# An antibody Fv against TonB

An arginine sits in a surface loop of the energy transducer TonB from Allochromatium, with two aspartates nearby and more arginines on the neighboring helices and strand. What should an antibody offer such a mixed surface? Every structure and outcome here is a computed prediction, and none has been measured at the bench.

Target sequence: MTALQRAIARHQHYPAGARRHGQTGVATLAFVIESDGRLSQIRLAQSSGHASLDQAALQALARLGRFDPIPKSIGRSRWSLRIPIRFDLK

Starting Fv: VH: QVQLQQSGPGLVKPSGTLSLTCAVSGAPIERYDYFSWVRQSPGRGLEWIGGIFPSGRAFYSPSLKSRVTMSVDQPKNQFSLHLTSVTAADTAVYYCARQGADGDYWGQGTLVTVSS VL: DIQLTQSPSSLSVSVGDRVTITCRASQAIDNNFAWYQQKPGKAPKLLLYAVSLLDSGVPSRFSGSGSGTDFTLTISSLQPEDFATYYCQHNGKTTFFGGGTKVEIK

In silico complex, binder last:
């Protein structure tokens, strides 16, 4: 999870309007890591309270696009995950 | 900033092995990076060859799968392509690329000619 | 295997024109779909990902749409730097590119 959170953070951009208005929060995303590492079924599981932050979180995960799952994936199972994306001004 | 620098011979004999290396500078290779090779010939446009994670998990184009291998040398911050049993049809400009990490970065391209 | 068919294969257009390029998949695909721009002697450059999302630094005159089998790249008002070849791409288990669309100055 730490490596995945770092990967997502590289694509995370704070919306200018949200920063200007001091908006913060945590968007929880739900998604699947496919057996080939593609990210699919990306959706908002819990809103941060701000639509612009929620959209920025969804776009960050879409931009990442792939992630190498745990090397010993059992069979060729897909991994359903939820991950919090934090927007904090400090 | 991240840069990809390609190296390898530009001339390969028929039935030989095409071998190219892509060196990554400006950032270390991370576990979640996805590396690919793409080639381009005048008559066929862009063709994906394969992609690989640093774990060694690789995915290859079905048309090339029997002749292609890729590898990542994380200590050297490099990844490589090997294509065996080459013919004139493998003459192309070969590109390496890194996708999905912190941008879409491409190498400069290497023209590889397969000729006796 | 998925084939991506781009049309047209080439265009002759003027600065300021609206340009529309289509990409048709041989079967329905998901939204792991991108558009690339390539200029002669250069590597391809990502324009759009996830069908419609602009990559960083890409001008807003570029837009993308589509789902299922039919996808479109639009340039609302062509600029001199937009003369290039454009490729669609699907990033599935294997990656496929379209055949390209060359956008040339009239």
């Amino acid at each position: 999870m730490t490596a995945l959170q770092r990967a997502i953070a590289r694509h995370q951009h704070y919306p200018a309007g949200a920063r200007r208005h001091g908006q913060t929060g945590v968007a929880t995303l739900a998604f699947v890591i496919e057996s080939d590492g593609r990210l699919s079924q990306i959706r908002l599981a819990q809103s941060s309270g701000h639509a612009s932050l929620d959209q920025a979180a969804l776009q960050a995960l879409a931009r990442l696009g792939r992630f190498d799952p745990i090397p010993k994936s059992i069979g060729r199972s897909r991994w359903s995950l939820r991950i919090p994306i934090r927007f904090d001004l400090k | 900033q991240v840069q990809l620098q390609q190296s390898g011979p530009g001339l390969v004999k028929p039935s030989g092995t095409l071998s190219l290396t892509c060196a990554v500078s400006g950032a270390p290779i991370e576990r979640y990076d996805y590396f690919s090779w793409v080639r381009q010939s005048p008559g066929r446009g862009l063709e994906w060859i394969g992609g690989i994670f640093p774990s060694g998990r690789a995915f290859y184009s079905p048309s090339l799968k029997s002749r292609v291998t890729m590898s990542v040398d994380q200590p050297k911050n490099q990844f490589s392509l090997h294509l065996t049993s080459v013919t004139a049809a493998d003459t192309a400009v070969y590109y390496c690329a890194r996708q999905g990490a912190d941008g879409d970065y491409w190498g400069q391209g290497t023209l590889v000619t397969v000729s006796s | 295997d998925i084939q991506l068919t781009q049309s047209p294969s080439s265009l002759s257009v003027s600065v300021g024109d609206r340009v529309t390029i289509t990409c048709r998949a041989s079967q329905a695909i998901d939204n792991n779909f991108a558009w690339y721009q390539q200029k002669p002697g250069k590597a391809p450059k990502l324009l759009l990902y996830a069908v419609s999302l602009l990559d960083s630094g890409v001008p807003s005159r570029f837009s993308g749409s589509g789902s299922g089998t039919d996808f479109t790249l639009t340039i609302s008002s062509l600029q001199p730097e937009d003369f290039a070849t454009y490729y669609c791409q699907h990033n599935g288990k294997t990656t496929f590119f379209g055949g390209g669309t060359k956008v040339e100055i009239k």

H: and L: mark the binder's heavy and light chains, and unprefixed residues belong to TonB. Numbering runs sequentially along each chain, without an antibody scheme. The loop arginine is R66, and the aspartates are D36 and D68. The starting Fv is our first running best.

## H:Y34F, H:S55A, H:F59I

After H:Y34F, H:S55A and H:F59I, how does the binder compare with the running best? It is predicted to bind far worse, with no reliable pose. H:Y34 lay against R66, H:S55 hydrogen-bonded to D68, and H:F59 rested on D36. Two hydroxyls and an aromatic ring vanish together, so we cannot apportion blame.

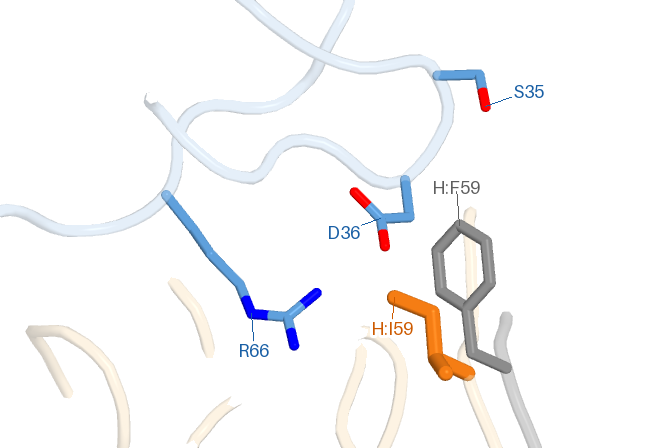
H:F59I near S35, D36 and R66, with the old side chain gray, the new one orange and target residues blue, as in all close-ups. Each close-up shows one of several predicted models, with close polar atoms joined by dashes; a bond that most other predictions lack is treated as absent in the text.

## H:F53H, L:D55Y

Do H:F53H and L:D55Y impair binding? Yes, predicted binding falls sharply, and the pose becomes uncertain. In CDR-H2, H:F53 covered R66, F67 and D68, while L:D55 in CDR-L2 formed a salt bridge with R63. Histidine offers less nonpolar surface, and tyrosine cannot replace the negative charge.

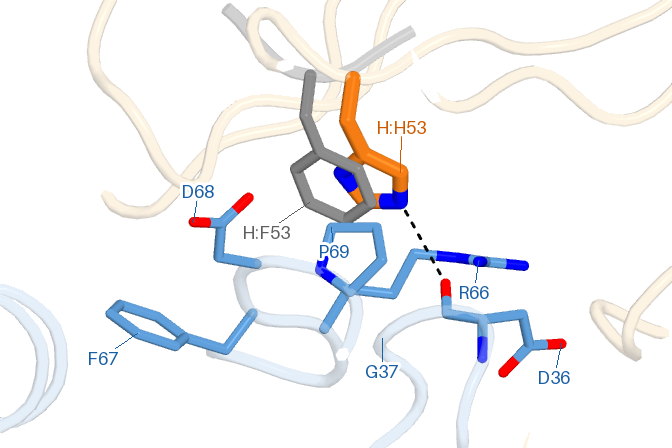
H:F53H beside R66, F67 and D68.

## H:Y32R, H:G100L, L:N91D, L:G92F

Is the combination H:Y32R, H:G100L, L:N91D and L:G92F neutral? No, it is predicted to be detrimental, and no dependable pose emerges. H:Y32 in CDR-H1 lay against A7, R10 and F67 and hydrogen-bonded to R10, which might repel an arginine. Replacing the glycines may also crowd the interface, where the L:G92 backbone bonded to R66.

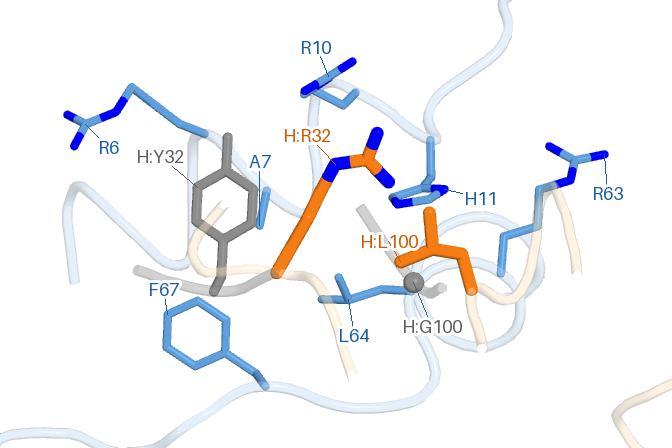
H:Y32R and H:G100L near R10, L64 and F67.

## H:F53Y, L:D55E

Do H:F53Y and L:D55E give TonB a stronger partner? Yes, a stronger one is predicted, and this becomes the running best. Tyrosine keeps a ring against D68, and its hydroxyl allows new hydrogen bonds to R66 and the D36 backbone. The longer glutamate preserves the R63 salt bridge and adds packing there. Either could explain the gain.

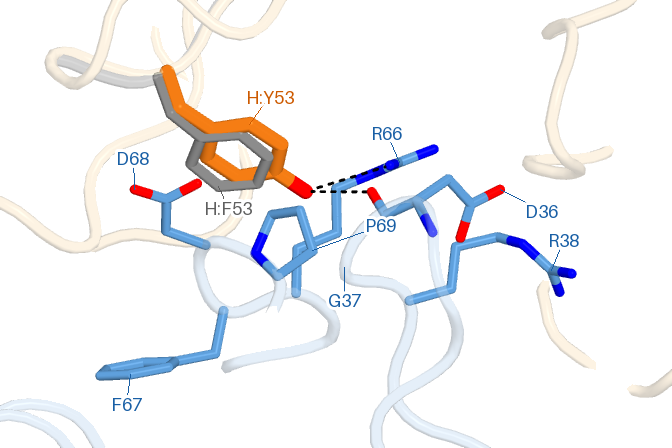
H:F53Y among D36, R66 and D68.

## H:F59Y, L:K93R

Are H:F59Y and L:K93R a good idea or a bad one? A bad one, as modelled binding drops. H:Y59 still rests on D36, while L:R93 trades lysine's packing on D36 for a hydrogen bond to S35. H:R57 loses its own bond to the S35 backbone, but other contacts appear, leaving the decline unexplained.

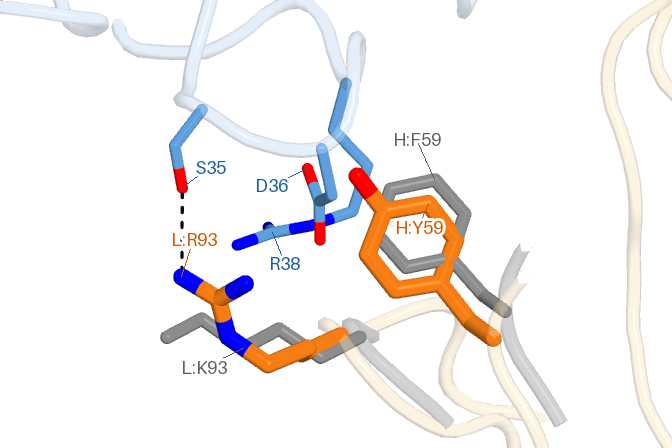
L:K93R and H:F59Y near S35, D36 and R38.

## H:D33Q, H:G103F, L:N32H, L:K93R

How does the binder fare with H:D33Q, H:G103F, L:N32H and L:K93R? It is predicted to bind better, so these mutations carry forward. In CDR-L1, histidine hydrogen-bonds to the L39 backbone, which asparagine only grazed. Neither H:Q33 nor H:F103 holds a steady contact, and L:R93 merely brushes the target. Elsewhere, H:E30 pairs with R10, H:R98 no longer crowds that like charge, and H:S55 releases D68. No single mutation can claim the gain.

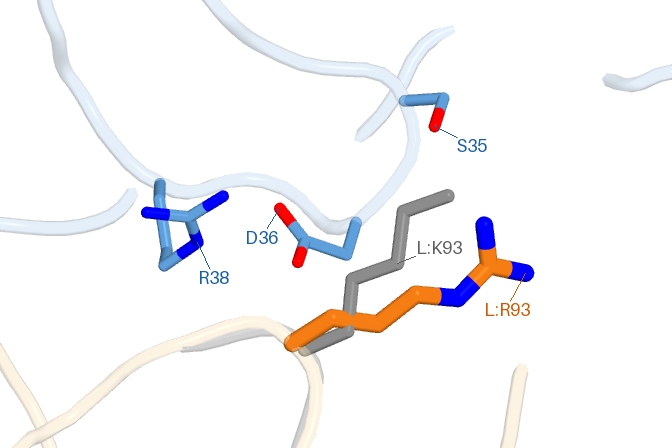
L:K93R beside S35, D36 and R38.

## H:Y53N, L:E55S

Do H:Y53N and L:E55S harm binding? Yes, severely, according to the prediction. Asparagine barely reaches P69, giving up tyrosine's packing and its bonds to D36 and R66. Serine, short and uncharged, lets go of R63. Both positions appear to need reach as well as polarity.

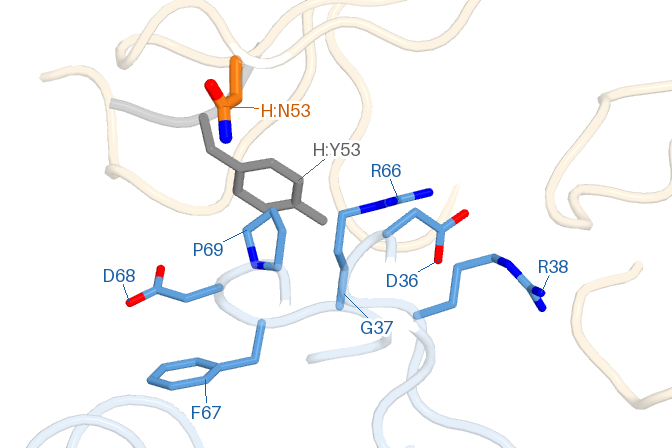
H:Y53N near D36, R66, D68 and P69.

## H:Q99E, L:H32N, L:E55D

Can H:Q99E, L:H32N and L:E55D pass as neutral? No, the predicted loss is large. H:E99 gains a salt bridge with R66, and L:D55 keeps the one with R63. But L:N32 loses the L39 bond, H:Y53 loses its bond to R66, and H:R57 leaves I70 and K72. A new charge pair may come at the expense of existing contacts.

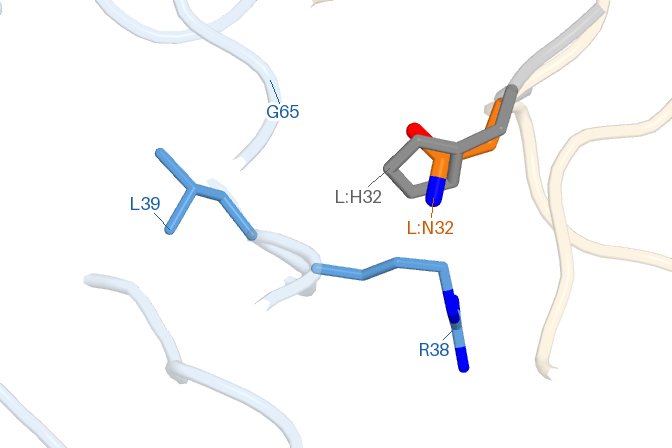
L:H32N beside R38, L39 and G65.

## H:F59L, H:G100A, L:G92V

Do H:F59L, H:G100A and L:G92V make a stronger partner? No, a weaker one is predicted. L:V92 now leans on R38, and H:A100, like glycine, only skims the target. However, H:L59 and H:Y53 both stop packing on D36, and L:N91 loses its bond to R66. Those losses plausibly outweigh the gains.

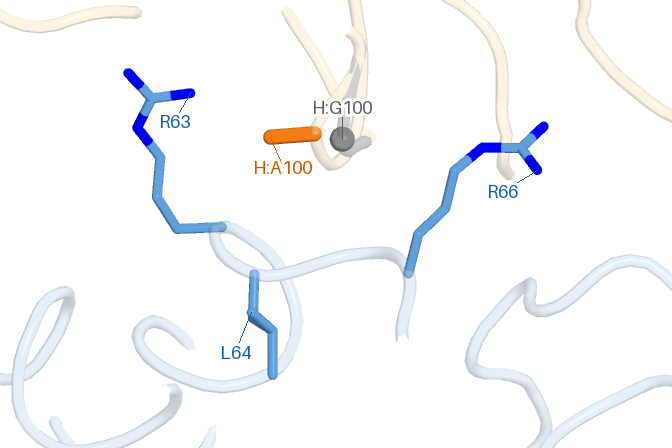
H:G100A near R63, L64 and R66.

## H:G100F, L:N91F

Is it wise to make H:G100F and L:N91F? No, computed binding drops. H:F100 reaches H11 and L64, and L:F91 lies against R38 and R66, but it cannot keep asparagine's hydrogen bond to R66. H:Y32 also leaves L64, suggesting that the added bulk displaces useful packing.

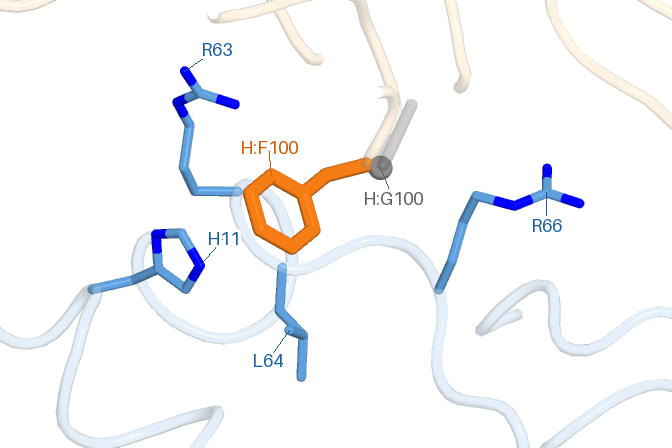
H:G100F among H11, R63, L64 and R66.

## H:A101D, L:H32Y, L:L53I

Where do H:A101D, L:H32Y and L:L53I leave the binder? Far below the running best in predicted binding, and without a trustworthy pose. H:A101 skimmed A62 through G65, L:H32 bonded to L39, and L:L53 rested on Q59. Aspartate may be awkward to bury, or tyrosine too large, but these are guesses.

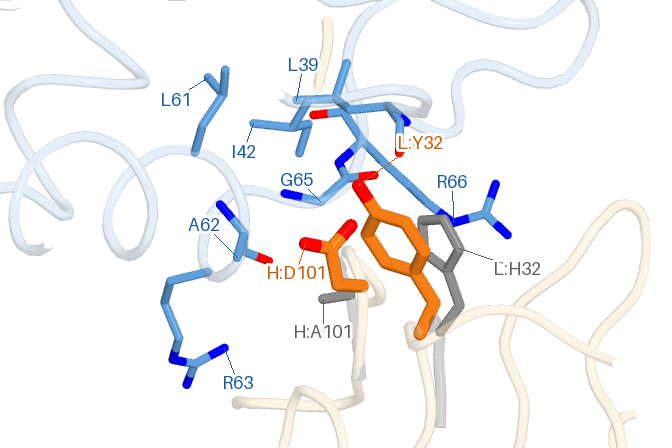
L:H32Y and H:A101D, laid onto the earlier design's pose, near L39, R63 and G65.

## H:E30K, H:Y32V, H:Y53R, L:Y49F

Does binding suffer with H:E30K, H:Y32V, H:Y53R and L:Y49F? Yes, the predicted damage is heavy, and the pose is unresolved. Lysine reverses the charge that paired with R10, valine removes the ring against A7, L64 and F67, and arginine replaces R66's hydrogen-bond partner with a like charge. Framework residue L:Y49, which lay on R63, loses only its hydroxyl.

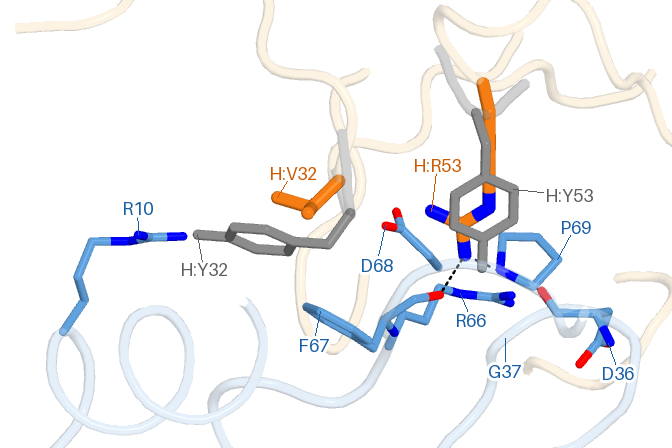
H:Y53R and H:Y32V near R10, D36, R66 and F67.

## H:R31E, L:Y49R, L:N91R

Are H:R31E, L:Y49R and L:N91R neutral changes? No, they are predicted to be highly detrimental. H:E31 forfeits the salt bridge with D68, L:R49 hardly meets R63, and L:R91 puts positive charge beside R66, where asparagine hydrogen-bonded. Each new charge matches that of its target neighbor, so repulsion is a likely cause.

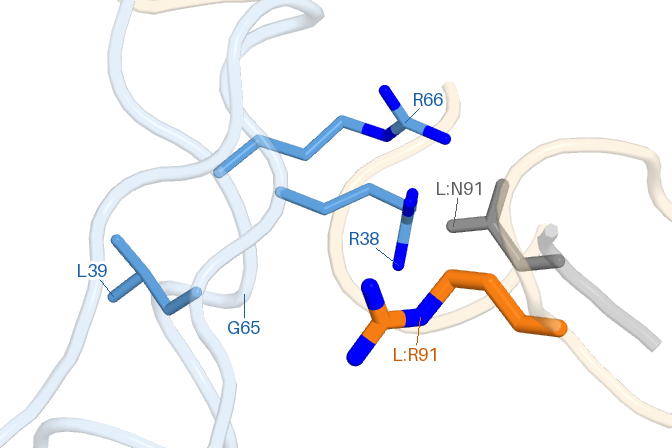
L:N91R near R38, L39 and R66.

## H:Y32N, H:G100S, L:D30N, L:Y49H

Would TonB find a stronger partner with H:Y32N, H:G100S, L:D30N and L:Y49H? No, the prediction is for a much weaker one. H:N32 keeps F67 but loses A7, R10 and L64, and neutralizing L:D30 removes the R38 salt bridge. L:H49 still rests on R63 and the H:S100 backbone bonds to R66, apparently too little to compensate.

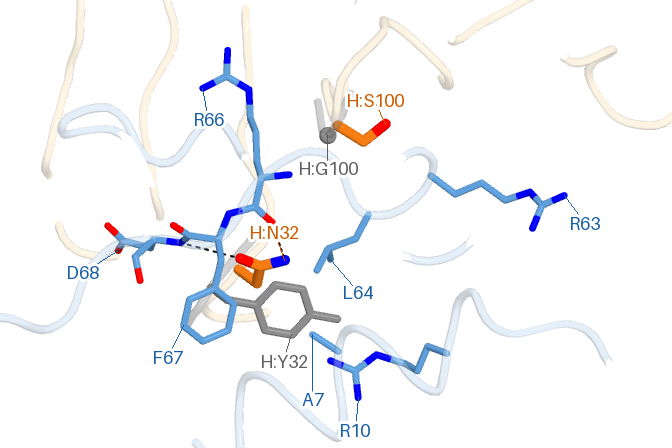
H:Y32N and H:G100S near A7, R10, L64, R66 and F67.

## H:F59Y, L:Y49P

Are H:F59Y and L:Y49P good or bad for binding? Neither, really: predicted binding holds about steady, and the running best stays. H:Y59 keeps the packing on D36. Proline largely gives up R63, but L:L53 packs there and the L:L54 backbone bonds to it, perhaps making up the difference.

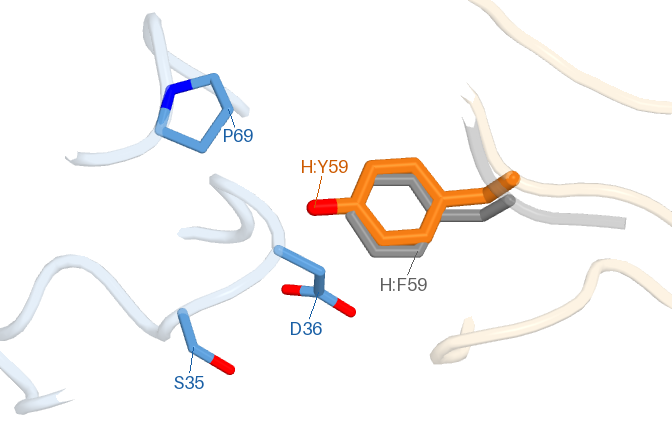
H:F59Y beside S35, D36 and P69.

## H:P54G, H:A101G, H:D102G

Following H:P54G, H:A101G and H:D102G, how does the binder compare? It is predicted to bind better and becomes the running best. Positions H:54 and H:102 have no steady contact before or after. Where alanine only grazed the target, H:G101 makes a backbone-to-backbone hydrogen bond with R63. H:D104 also settles against R63, although the like-charged H:R98 draws near. The glycines may let CDR-H3 fit closer, but their effects cannot be separated.

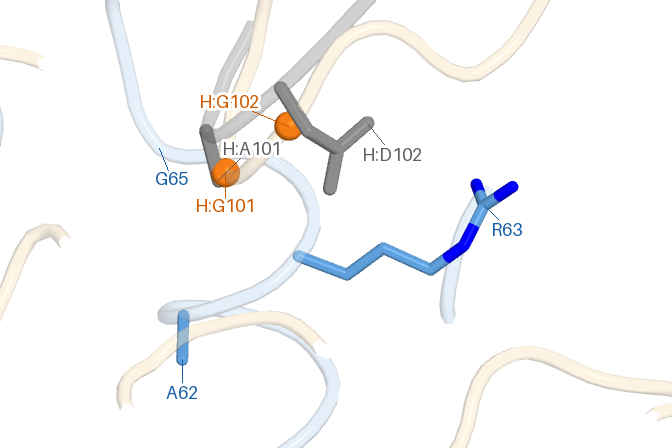
H:A101G and H:D102G near A62, R63 and G65.

## What TonB wants from a binder

This last design is the best overall, with a confidently modelled interface and far better predicted binding than the start. It carries H:D33Q, H:F53Y, H:P54G, H:A101G, H:D102G, H:G103F, L:N32H, L:D55E and L:K93R.

Final Fv: VH: QVQLQQSGPGLVKPSGTLSLTCAVSGAPIERYQYFSWVRQSPGRGLEWIGGIYGSGRAFYSPSLKSRVTMSVDQPKNQFSLHLTSVTAADTAVYYCARQGGGFDYWGQGTLVTVSS VL: DIQLTQSPSSLSVSVGDRVTITCRASQAIDNHFAWYQQKPGKAPKLLLYAVSLLESGVPSRFSGSGSGTDFTLTISSLQPEDFATYYCQHNGRTTFFGGGTKVEIK

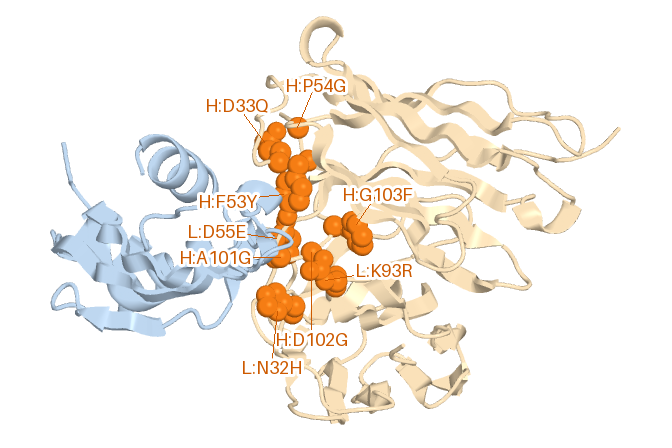
The whole final complex, with TonB pale blue, the binder pale orange and side chains that differ from the start as orange spheres.

Since mutations always came in groups, advice on single positions is inference. The predictions favor tyrosine at H:53, bridging D36 and R66, and at H:32, spanning A7, R10, L64 and F67. They also favor an aromatic ring at H:59 against D36, and hydrogen-bonding side chains at L:32 (histidine, to L39) and L:91 (asparagine, to R66).

Charges do best when complementary: H:E30 with R10, L:D30 with R38, L:E55 and H:D104 with R63, and H:R31 with D68. Glycine appears to suit H:100 and H:101, where the CDR-H3 backbone approaches the target.

The predictions argue against shrinking the tyrosines at H:32 and H:53, removing the paired acids, enlarging H:100 or L:92, and placing new positive charges beside TonB's arginines.